User: The target is a TusE/DsrC/DsvC family sulfur relay protein: MTSIESTGQPALILCTEDGTEIEFDEEGYFMDETQWSEAVCRKLAAQCGLTEMQDQHWKVLYAYREFYAYNGRAPLNKHLKSATGMSVLEMERLFPGGLKNGARRLCGLPNPKTCQ

The starting minibinder is: MKEIIKIIEKNEEKYKRLLEESVEFVESFNPDFENDEEMEKAMKEIEKEFLKKLGKSFKNEELAKVFVRIAFSLYYGDYPIDEEDYKILRLLVQ

Predicted complex (target, then binder):
């Protein structure tokens, strides 16, 4: 299931080097998840204090994205644990905003409030 | 959840360890449910077994219940932690 967006206005815009404008909602989620890239993700992560993305960060983010691609819904933390081999507490500590308020945004999936 | 973890881990090392044990308990229980009704039943069963196994490690039953709810929320990723849970946590881990 693709995300459905009907929000009126983006709360944040990020301009890439080629002039593309990427729109985010008030809570910082992608309005168009196809615009996600590692380069964009690094810029978002730096804004929340994560200035160096490590292999473990990418492992978690791609676990989110791969689960969503196969299942049409965001993974629960237990699914992330199974996919990454990391405990939930390890993953929570890895991101400044934890999983729900950090990695969930950085992974490029749509806002939970709009993709139920 | 990040704030909850900070409250627990800043105060006493025993509560950091208890949080880890609580999460391990819920993970080992590995609950499976498909809707909110089943989720609440699973939470009640987990709470019952959690109190049997780990309840005596806590100052009181109310704190133990807050810890299992936190652990379940960490495991599931979407279980609500309400303002009363926050109040209990702040008062009891100081």
């Amino acid at each position: 299931m693709t995300s459905i967006e009907s929000t009126g206005q983006p709360a944040l815009i990020l301009c890439t080097e080629d002039g593309t404008e990427i729109e985010f909602d008030e809570e910082g989620y992608f309005m168009d998840e196809t615009q996600w890239s590692e380069a964009v993700c690094r810029k978002l992560a730096a804004q929340c204090g994560l200035t160096e993305m490590q292999d473990q960060h990418w492992k978690v983010l791609y676990a989110y994205r791969e689960f969503y691609a196969y299942n049409g819904r965001a993974p629960l933390n237990k699914h992330l644990k199974s996919a990454t081999g990391m405990s939930v507490l390890e993953m929570e500590r890895l991101f400044p905003g934890g999983l729900k308020n950090g990695a969930r945004r950085l992974c490029g999936l749509p806002n939970p409030k709009t993709c139920q | 959840m990040k704030e909850i973890i900070k409250i627990i881990e800043k105060n006493e090392e025993k509560y950091k360890r208890l949080l880890e044990e609580s999460v391990e308990f819920v993970e080992s229980f590995n609950p499976d449910f498909e809707n909110d009704e089943e989720m609440e039943k699973a939470m009640k069963e987990i709470e019952k077994e959690f109190l049997k196994k780990l309840g005596k490690s806590f100052k009181n039953e109310e704190l133990a219940k807050v810890f299992v709810r936190i652990a379940f929320s960490l495991y599931y990723g979407d279980y609500p932690i309400d303002e009363e849970d926050y109040k209990i946590l702040r008062l009891l881990v100081q």

Model: Structures and outcomes alike are computed rather than measured, with each effect judged from a predicted interface.

User: The first variant is Y75I. Binder Tyr75, in helix 4, rests against target Lys78, and their backbones share a hydrogen bond. Is the predicted effect on affinity enhancing, neutral or detrimental?

Model: Detrimental, so the starting sequence remains the working design. The variant has no reliable predicted placement. Isoleucine branches close to the backbone and may fit poorly where the ring lay.

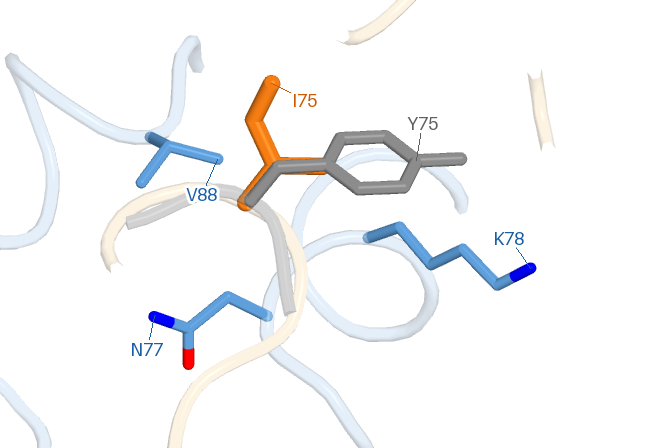
Y75I near target Asn77, Lys78 and Val88, with the old side chain gray, the new one orange and target residues blue. In every panel, a dashed line is a polar contact in that particular model; some don't hold up in repeat predictions, and the text doesn't count them.

User: N30D and D32E change a binder loop. Asn30 has no steady contact, and Asp32 only grazes target Lys78. Gain, loss or no change?

Model: A predicted gain, and both are kept. Asp30 forms a salt bridge with target Lys78, binder Tyr76 now packs against that lysine, and Glu32 stays marginal. The new charge pair is the likeliest reason, though neither substitution is tested alone.

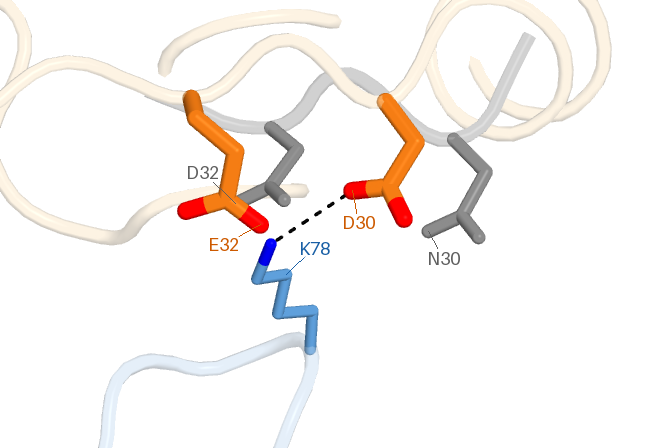
N30D and D32E beside target Lys78.

User: E9D shortens a helix 1 residue that pairs with target Arg93, and Y75S removes the ring lying on target Lys78. Harmful or helpful?

Model: Very harmful, the prediction suggests, and no dependable pose emerges. Aspartate may fall short of the arginine, and serine offers little packing surface, but their effects cannot be separated.

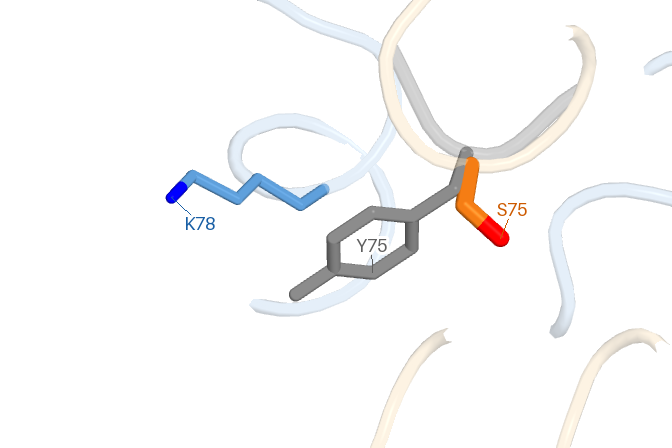
Y75S beside target Lys78.

User: F29H changes a helix 2 residue with no steady contact, and D78V removes a loop salt bridge to target Lys100. How would you classify the effect?

Model: Enhancing, as modelled, and both join the working design. His29 makes no steady contact either, while Val78 packs against target Leu76. A nonpolar contact may serve better here than an exposed charge pair, although His29 could contribute indirectly.

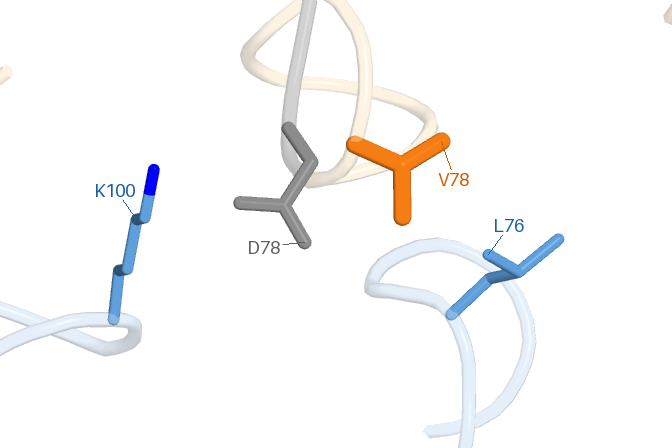
D78V with target Leu76 and Lys100.

User: Next come E12P, E20R and E27D in helix 2, with P31K in the following loop. Binder Glu12 has no steady partner, Glu20 touches target Leu89, Glu27 touches target Lys81, and Pro31 brushes target Lys78. Gain, loss or no change?

Model: A computed gain, and all four carry forward. Asp27 forms a salt bridge with target Lys81, while the other three behave much like their predecessors. The binder also shifts: its Lys2 and Ile5 let go, its Asp30 packs against target Lys78, its Tyr86 hydrogen-bonds to target Asn101, and its own Leu89 meets target Glu92. The benefit may come from the bridge, the new seating or both.

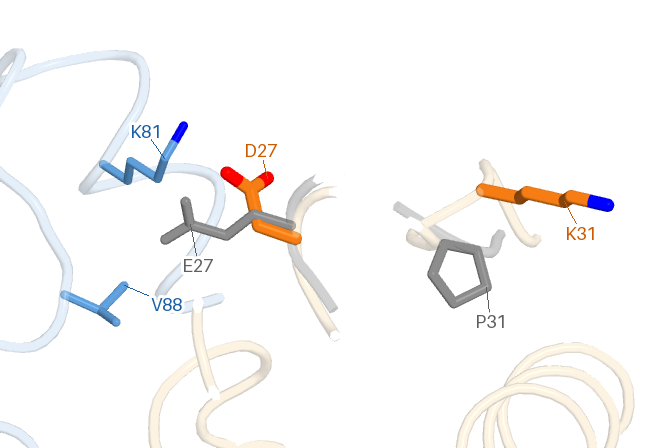
E27D and P31K with target Lys81 and Val88.

User: Y75E puts an acid in place of the tyrosine that lies against target Lys78. Is it harmful or helpful?

Model: Apparently very harmful to predicted binding. Glu75 gains a salt bridge to target Lys81, but binder Asp30 and Tyr76 stop packing against target Lys78, and the backbone bonds from binder positions 75 and 76 disappear. An extra charge pair seems a poor trade for that close fit.

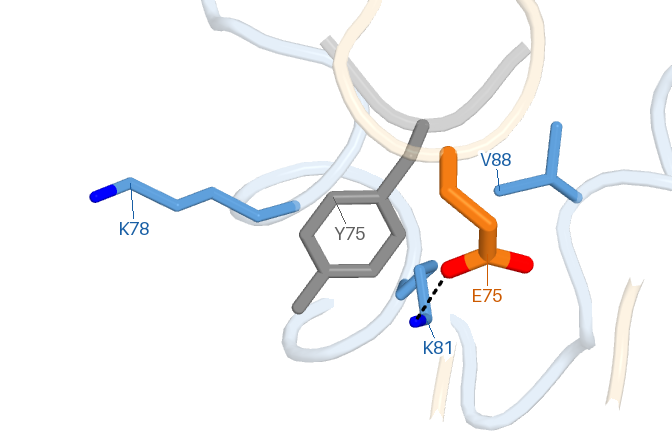
Y75E with target Lys78, Lys81 and Val88.

User: S73R and Y76V are both in helix 4. Ser73 grazes target Asn77, while Tyr76 bonds to that residue backbone to backbone and leans on target Lys78. Enhancing, neutral or detrimental?

Model: Strongly detrimental in the prediction. Arg73 reaches target Lys100, and Val76 keeps the backbone bond but loses the packing on target Lys78. The missing ring may matter, as may placing arginine beside a lysine.

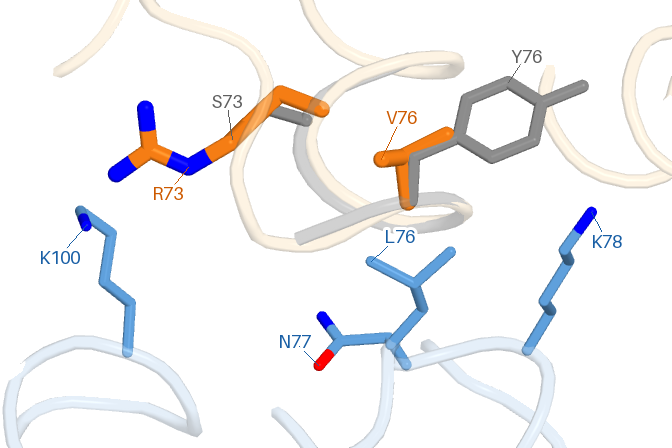
Y76V and S73R with target Leu76, Asn77, Lys78 and Lys100.

User: Y75R replaces the ring on target Lys78, and G77N changes a loop glycine that scarcely meets target Asn77. Gain, loss or no change?

Model: A predicted loss. Arg75 retains the tyrosine's contacts, and the new asparagine touches target Leu76 and bonds to the backbone of target Asn77. However, binder Arg20 and Asp30 lose packing, and binder Asp27 loses its salt bridge. Accommodating the pair may pull helix 2 out of position.

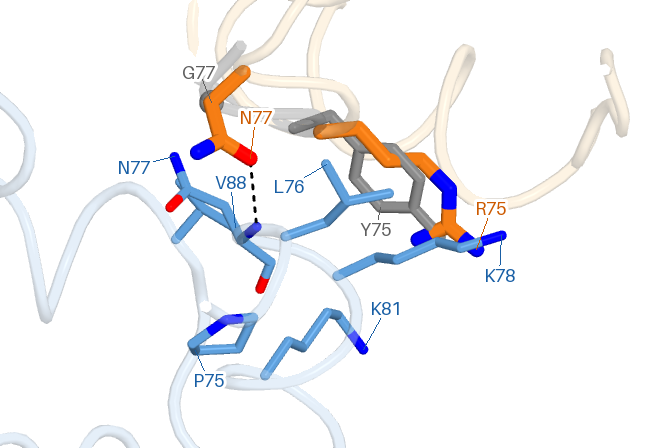
Y75R and G77N with target Leu76, Asn77, Lys78 and Lys81.

User: Consider V23W, E32Y, Y76Q and G77Y. Binder Tyr76 holds target Asn77 and Lys78, while the other three make only glancing contacts. Harmful or helpful?

Model: Very harmful, going by the prediction. Trp23, in helix 2, packs against target Val88 and Leu89, but neither new tyrosine finds a steady partner and Gln76 hardly makes contact. Binder Tyr75 loses its backbone bond, and Val78 leaves target Leu76. The added bulk, the lost ring or both probably unseat the end of helix 4.

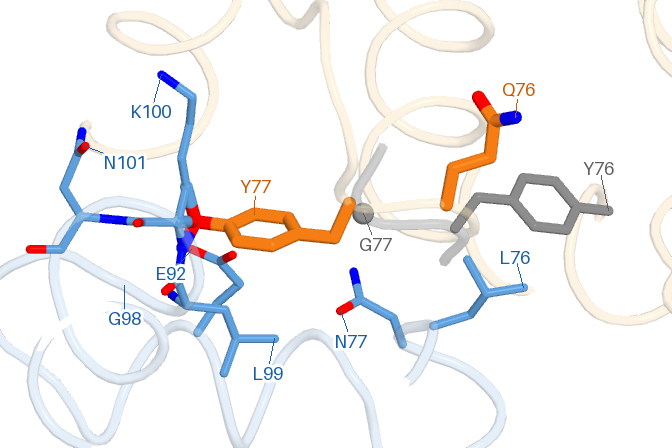
Y76Q and G77Y with target residues including Leu76, Asn77 and Lys100.

User: V23Y and G77S enlarge a valine that skims target Val88 and Leu89 and a glycine that skims target Asn77. How do you classify this variant?

Model: As strongly detrimental to modelled affinity. Tyr23 touches target Val88, and the Ser77 backbone bonds to target Lys100, but binder Tyr76 loses its hold on target Asn77 and Lys78. The new contacts appear to displace more valuable ones.

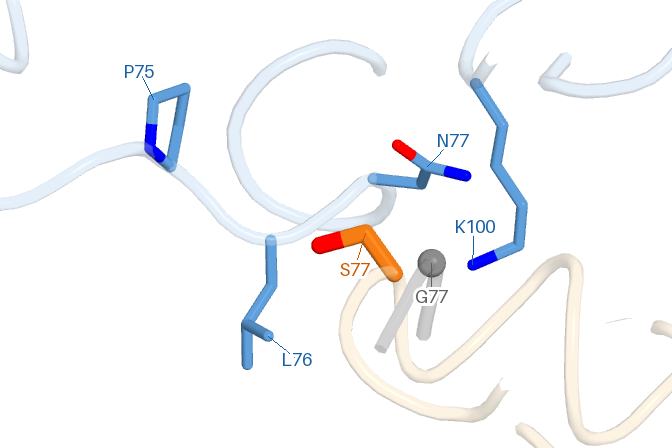
G77S with target Pro75, Leu76, Asn77 and Lys100.

User: R20W changes the arginine lying on target Leu89, and Y76I changes the tyrosine engaging target Asn77 and Lys78. Gain, loss or no change?

Model: A large predicted loss. Trp20 still touches target Leu89. Ile76 keeps the backbone bond but packs against target Leu76 instead of Lys78. This fits a preference for tyrosine at binder position 76, though the tryptophan may share the blame.

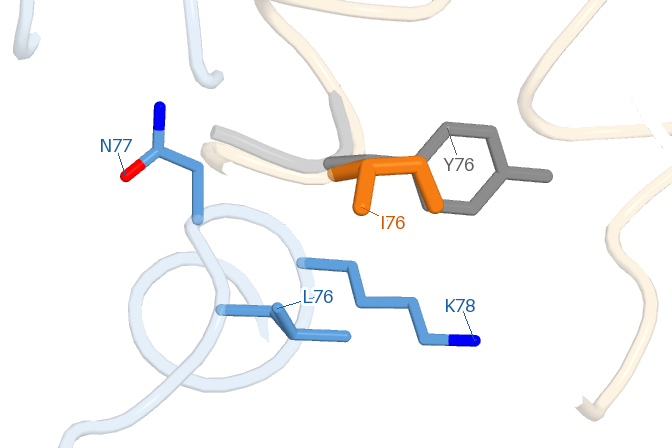
Y76I with target Leu76, Asn77 and Lys78.

User: L19A and L74H replace two leucines that touch target Leu89. Binder Leu74 also contacts target Glu92 and bonds through its backbone to target Asn77. Harmful or helpful?

Model: Very harmful, as computed. His74 hydrogen-bonds to target Glu92, but Ala19 hardly reaches target Leu89. Binder Tyr76 loses its backbone bond, and binder Asp30 and Val78 lose packing. Thinning the nonpolar cover over target Leu89 may loosen the wider interface.

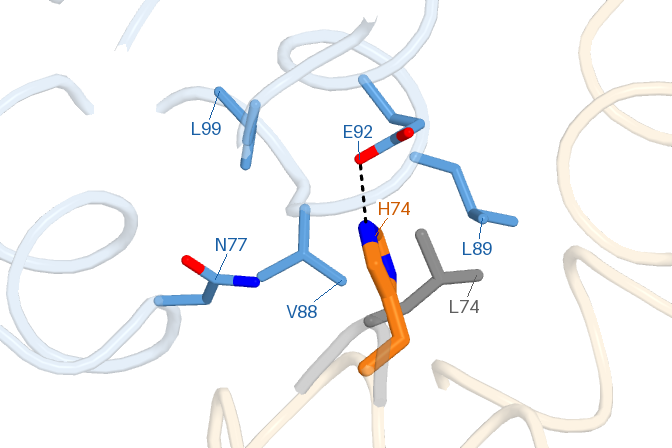
L74H with target Asn77, Val88, Leu89 and Glu92.

User: Now take L19S, D30S, R90D and V93S. Leu19 touches target Leu89, and Asp30 pairs with target Lys78. Binder Arg90 and Val93 both contact target Glu92, with the arginine forming a salt bridge and bonding to nearby target backbone. Enhancing, neutral or detrimental?

Model: Strongly detrimental by prediction, with no trustworthy pose. The substitutions remove partners for two salt bridges, shrink nonpolar side chains and put an acid near target Glu92. Any of these could contribute.

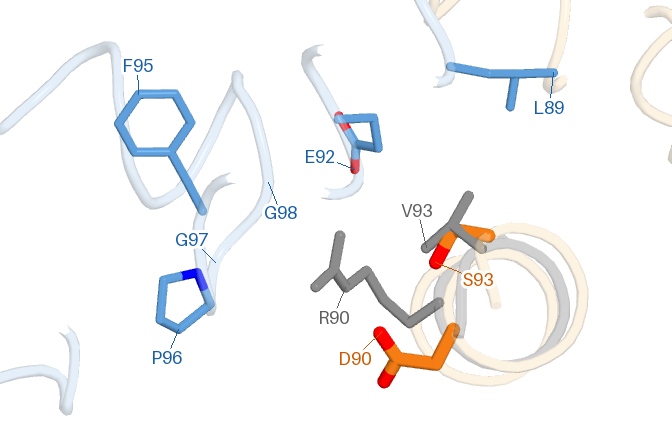
R90D and V93S laid onto the working design's pose, near target Glu92, Phe95 and Pro96.

User: L74Y and Y75H alter helix 4, where the leucine meets target Leu89 and Glu92 and the tyrosine meets target Lys78. Gain, loss or no change?

Model: A large computed loss. Both backbone bonds survive, and His75 still lies on target Lys78. Tyr74 trades target Leu89 for Val88 and hydrogen-bonds to target Glu92, which the binder's Leu89 no longer touches. These modest changes do not explain so large a drop.

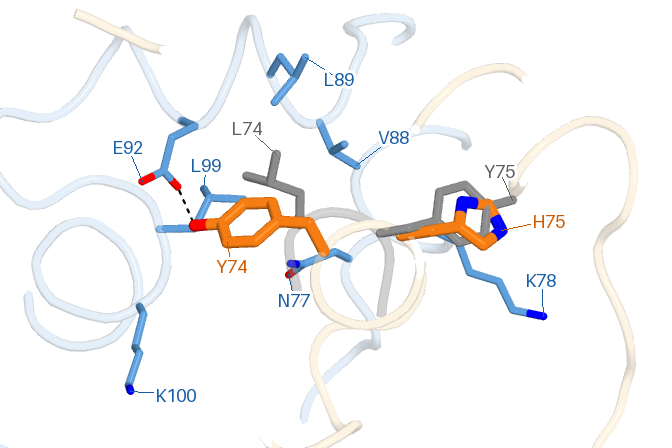
L74Y and Y75H with target Asn77, Lys78, Val88, Leu89 and Glu92.

User: E9K reverses a charge in helix 1, where Glu9 now has no steady target contact. Harmful or helpful?

Model: Neither, apparently: predicted binding is about the same, and the working design keeps Glu9. Lys9 finds no partner either, which probably explains the indifference, although binder Leu89 slips off target Glu92.

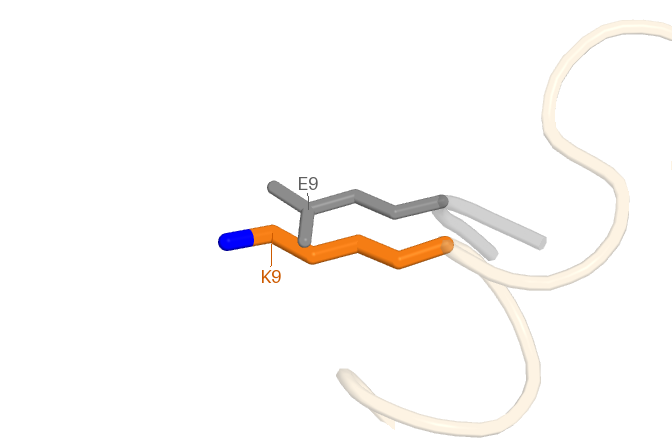
E9K, with no target residue close enough to be drawn.

User: L89H changes the binder's own Leu89, in helix 5, which rests against target Glu92. How would you classify it?

Model: Enhancing for predicted affinity, and it is kept. His89 preserves the packing and adds a hydrogen bond to target Glu92, so a polar ring plausibly suits this acid better than leucine. Binder Glu32 also gains a salt bridge to target Lys78. The improvement comes despite the binder losing its Leu19 packing, Tyr86 hydrogen bond and Arg90 salt bridge.

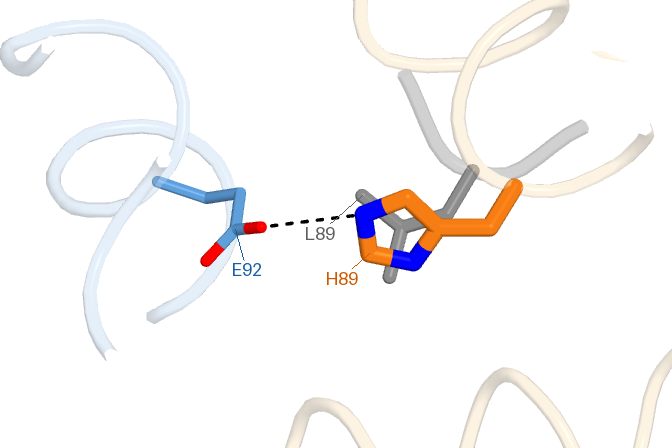
L89H beside target Glu92.

User: K31R comes paired with Y75E. Binder Lys31 only brushes target Lys78, while Tyr75 packs against it and bonds to its backbone. Gain, loss or no change?

Model: A large predicted loss, with no reliable placement. Y75E is the likelier cause, since it is damaging alone and K31R is a conservative change at a marginal contact.

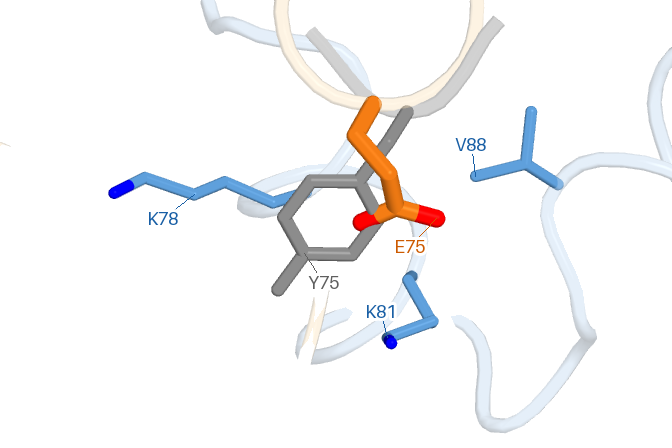
Y75E near target Lys78, Lys81 and Val88.

User: G77Q adds a side chain to the loop glycine that lightly touches target Asn77 and Lys100. Harmful or helpful?

Model: Very harmful, the prediction indicates. Gln77 packs against both and hydrogen-bonds to target Asn77, yet binder Tyr76 loses its backbone bond and binder Asp30 its packing. Glycine's small size or backbone freedom probably lets this turn sit properly, consistent with every variant that replaces it faring worse.

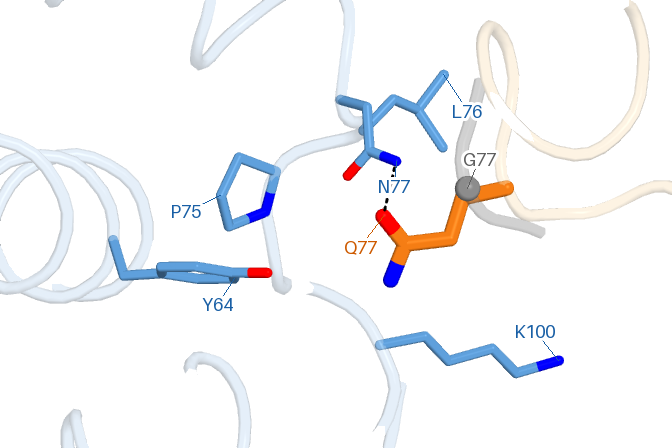
G77Q with target Leu76, Asn77 and Lys100.

User: Y75Q replaces the ring on target Lys78, and Y86F removes the hydroxyl from a helix 5 tyrosine that now just grazes target Asn101. Enhancing, neutral or detrimental?

Model: Strongly detrimental as modelled, and no convincing pose is found. The loss of Tyr75 is the main suspect given the other variants at that position, though Y86F is not tested separately.

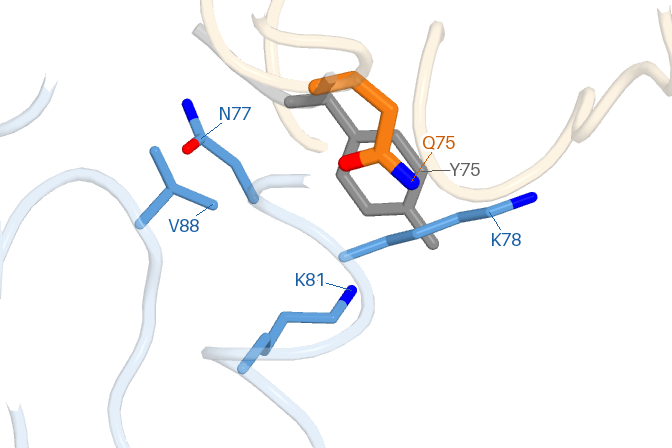
Y75Q with target Asn77, Lys78, Lys81 and Val88.

User: Which design comes out best overall?

Model: The one carrying E12P, E20R, E27D, F29H, N30D, P31K, D32E, D78V and L89H. It is predicted to be far better than the start, with a confidently modelled interface. Its sequence is: MKEIIKIIEKNPEKYKRLLRESVEFVDSHDKEFENDEEMEKAMKEIEKEFLKKLGKSFKNEELAKVFVRIAFSLYYGVYPIDEEDYKIHRLLVQ

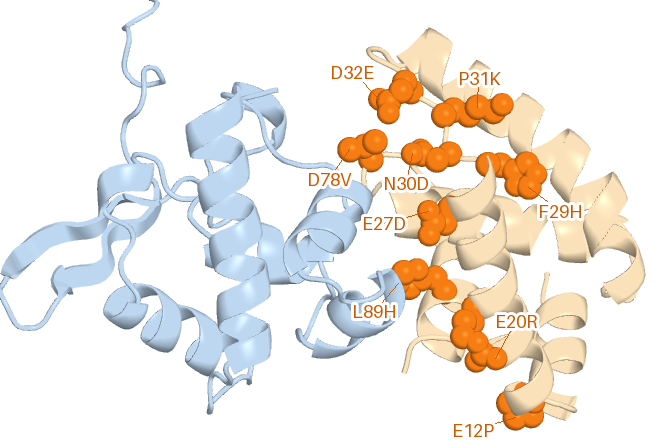
The final complex, with the target pale blue, the binder pale orange and side chains that differ from the start as orange spheres.

User: What does this target want from a binder?

Model: The predictions favor a close fit at the end of helix 4, where binder Leu74, Tyr75 and Tyr76 make backbone hydrogen bonds to target Asn77 and Lys78. Both tyrosines pack against that lysine, and glycine is preferred directly after them. The evidence is clearest for Tyr75 and Gly77, since binder positions 74 and 76 change only alongside others.

Around this core, they favor acids at binder positions 27, 30 and 32, facing target Lys81 and Lys78. Binder Val78 supplies nonpolar contact with target Leu76, and Arg20 lies on target Leu89. At target Glu92, they favor a histidine at binder position 89 that both packs and hydrogen-bonds, with binder Val93 alongside.

They disfavor replacing either tyrosine, adding a side chain at binder position 77, and combinations that enlarge binder Val23 or shrink Leu19. Above all, they disfavor new side-chain contacts won at the cost of the backbone bonds and packing around target Asn77 and Lys78.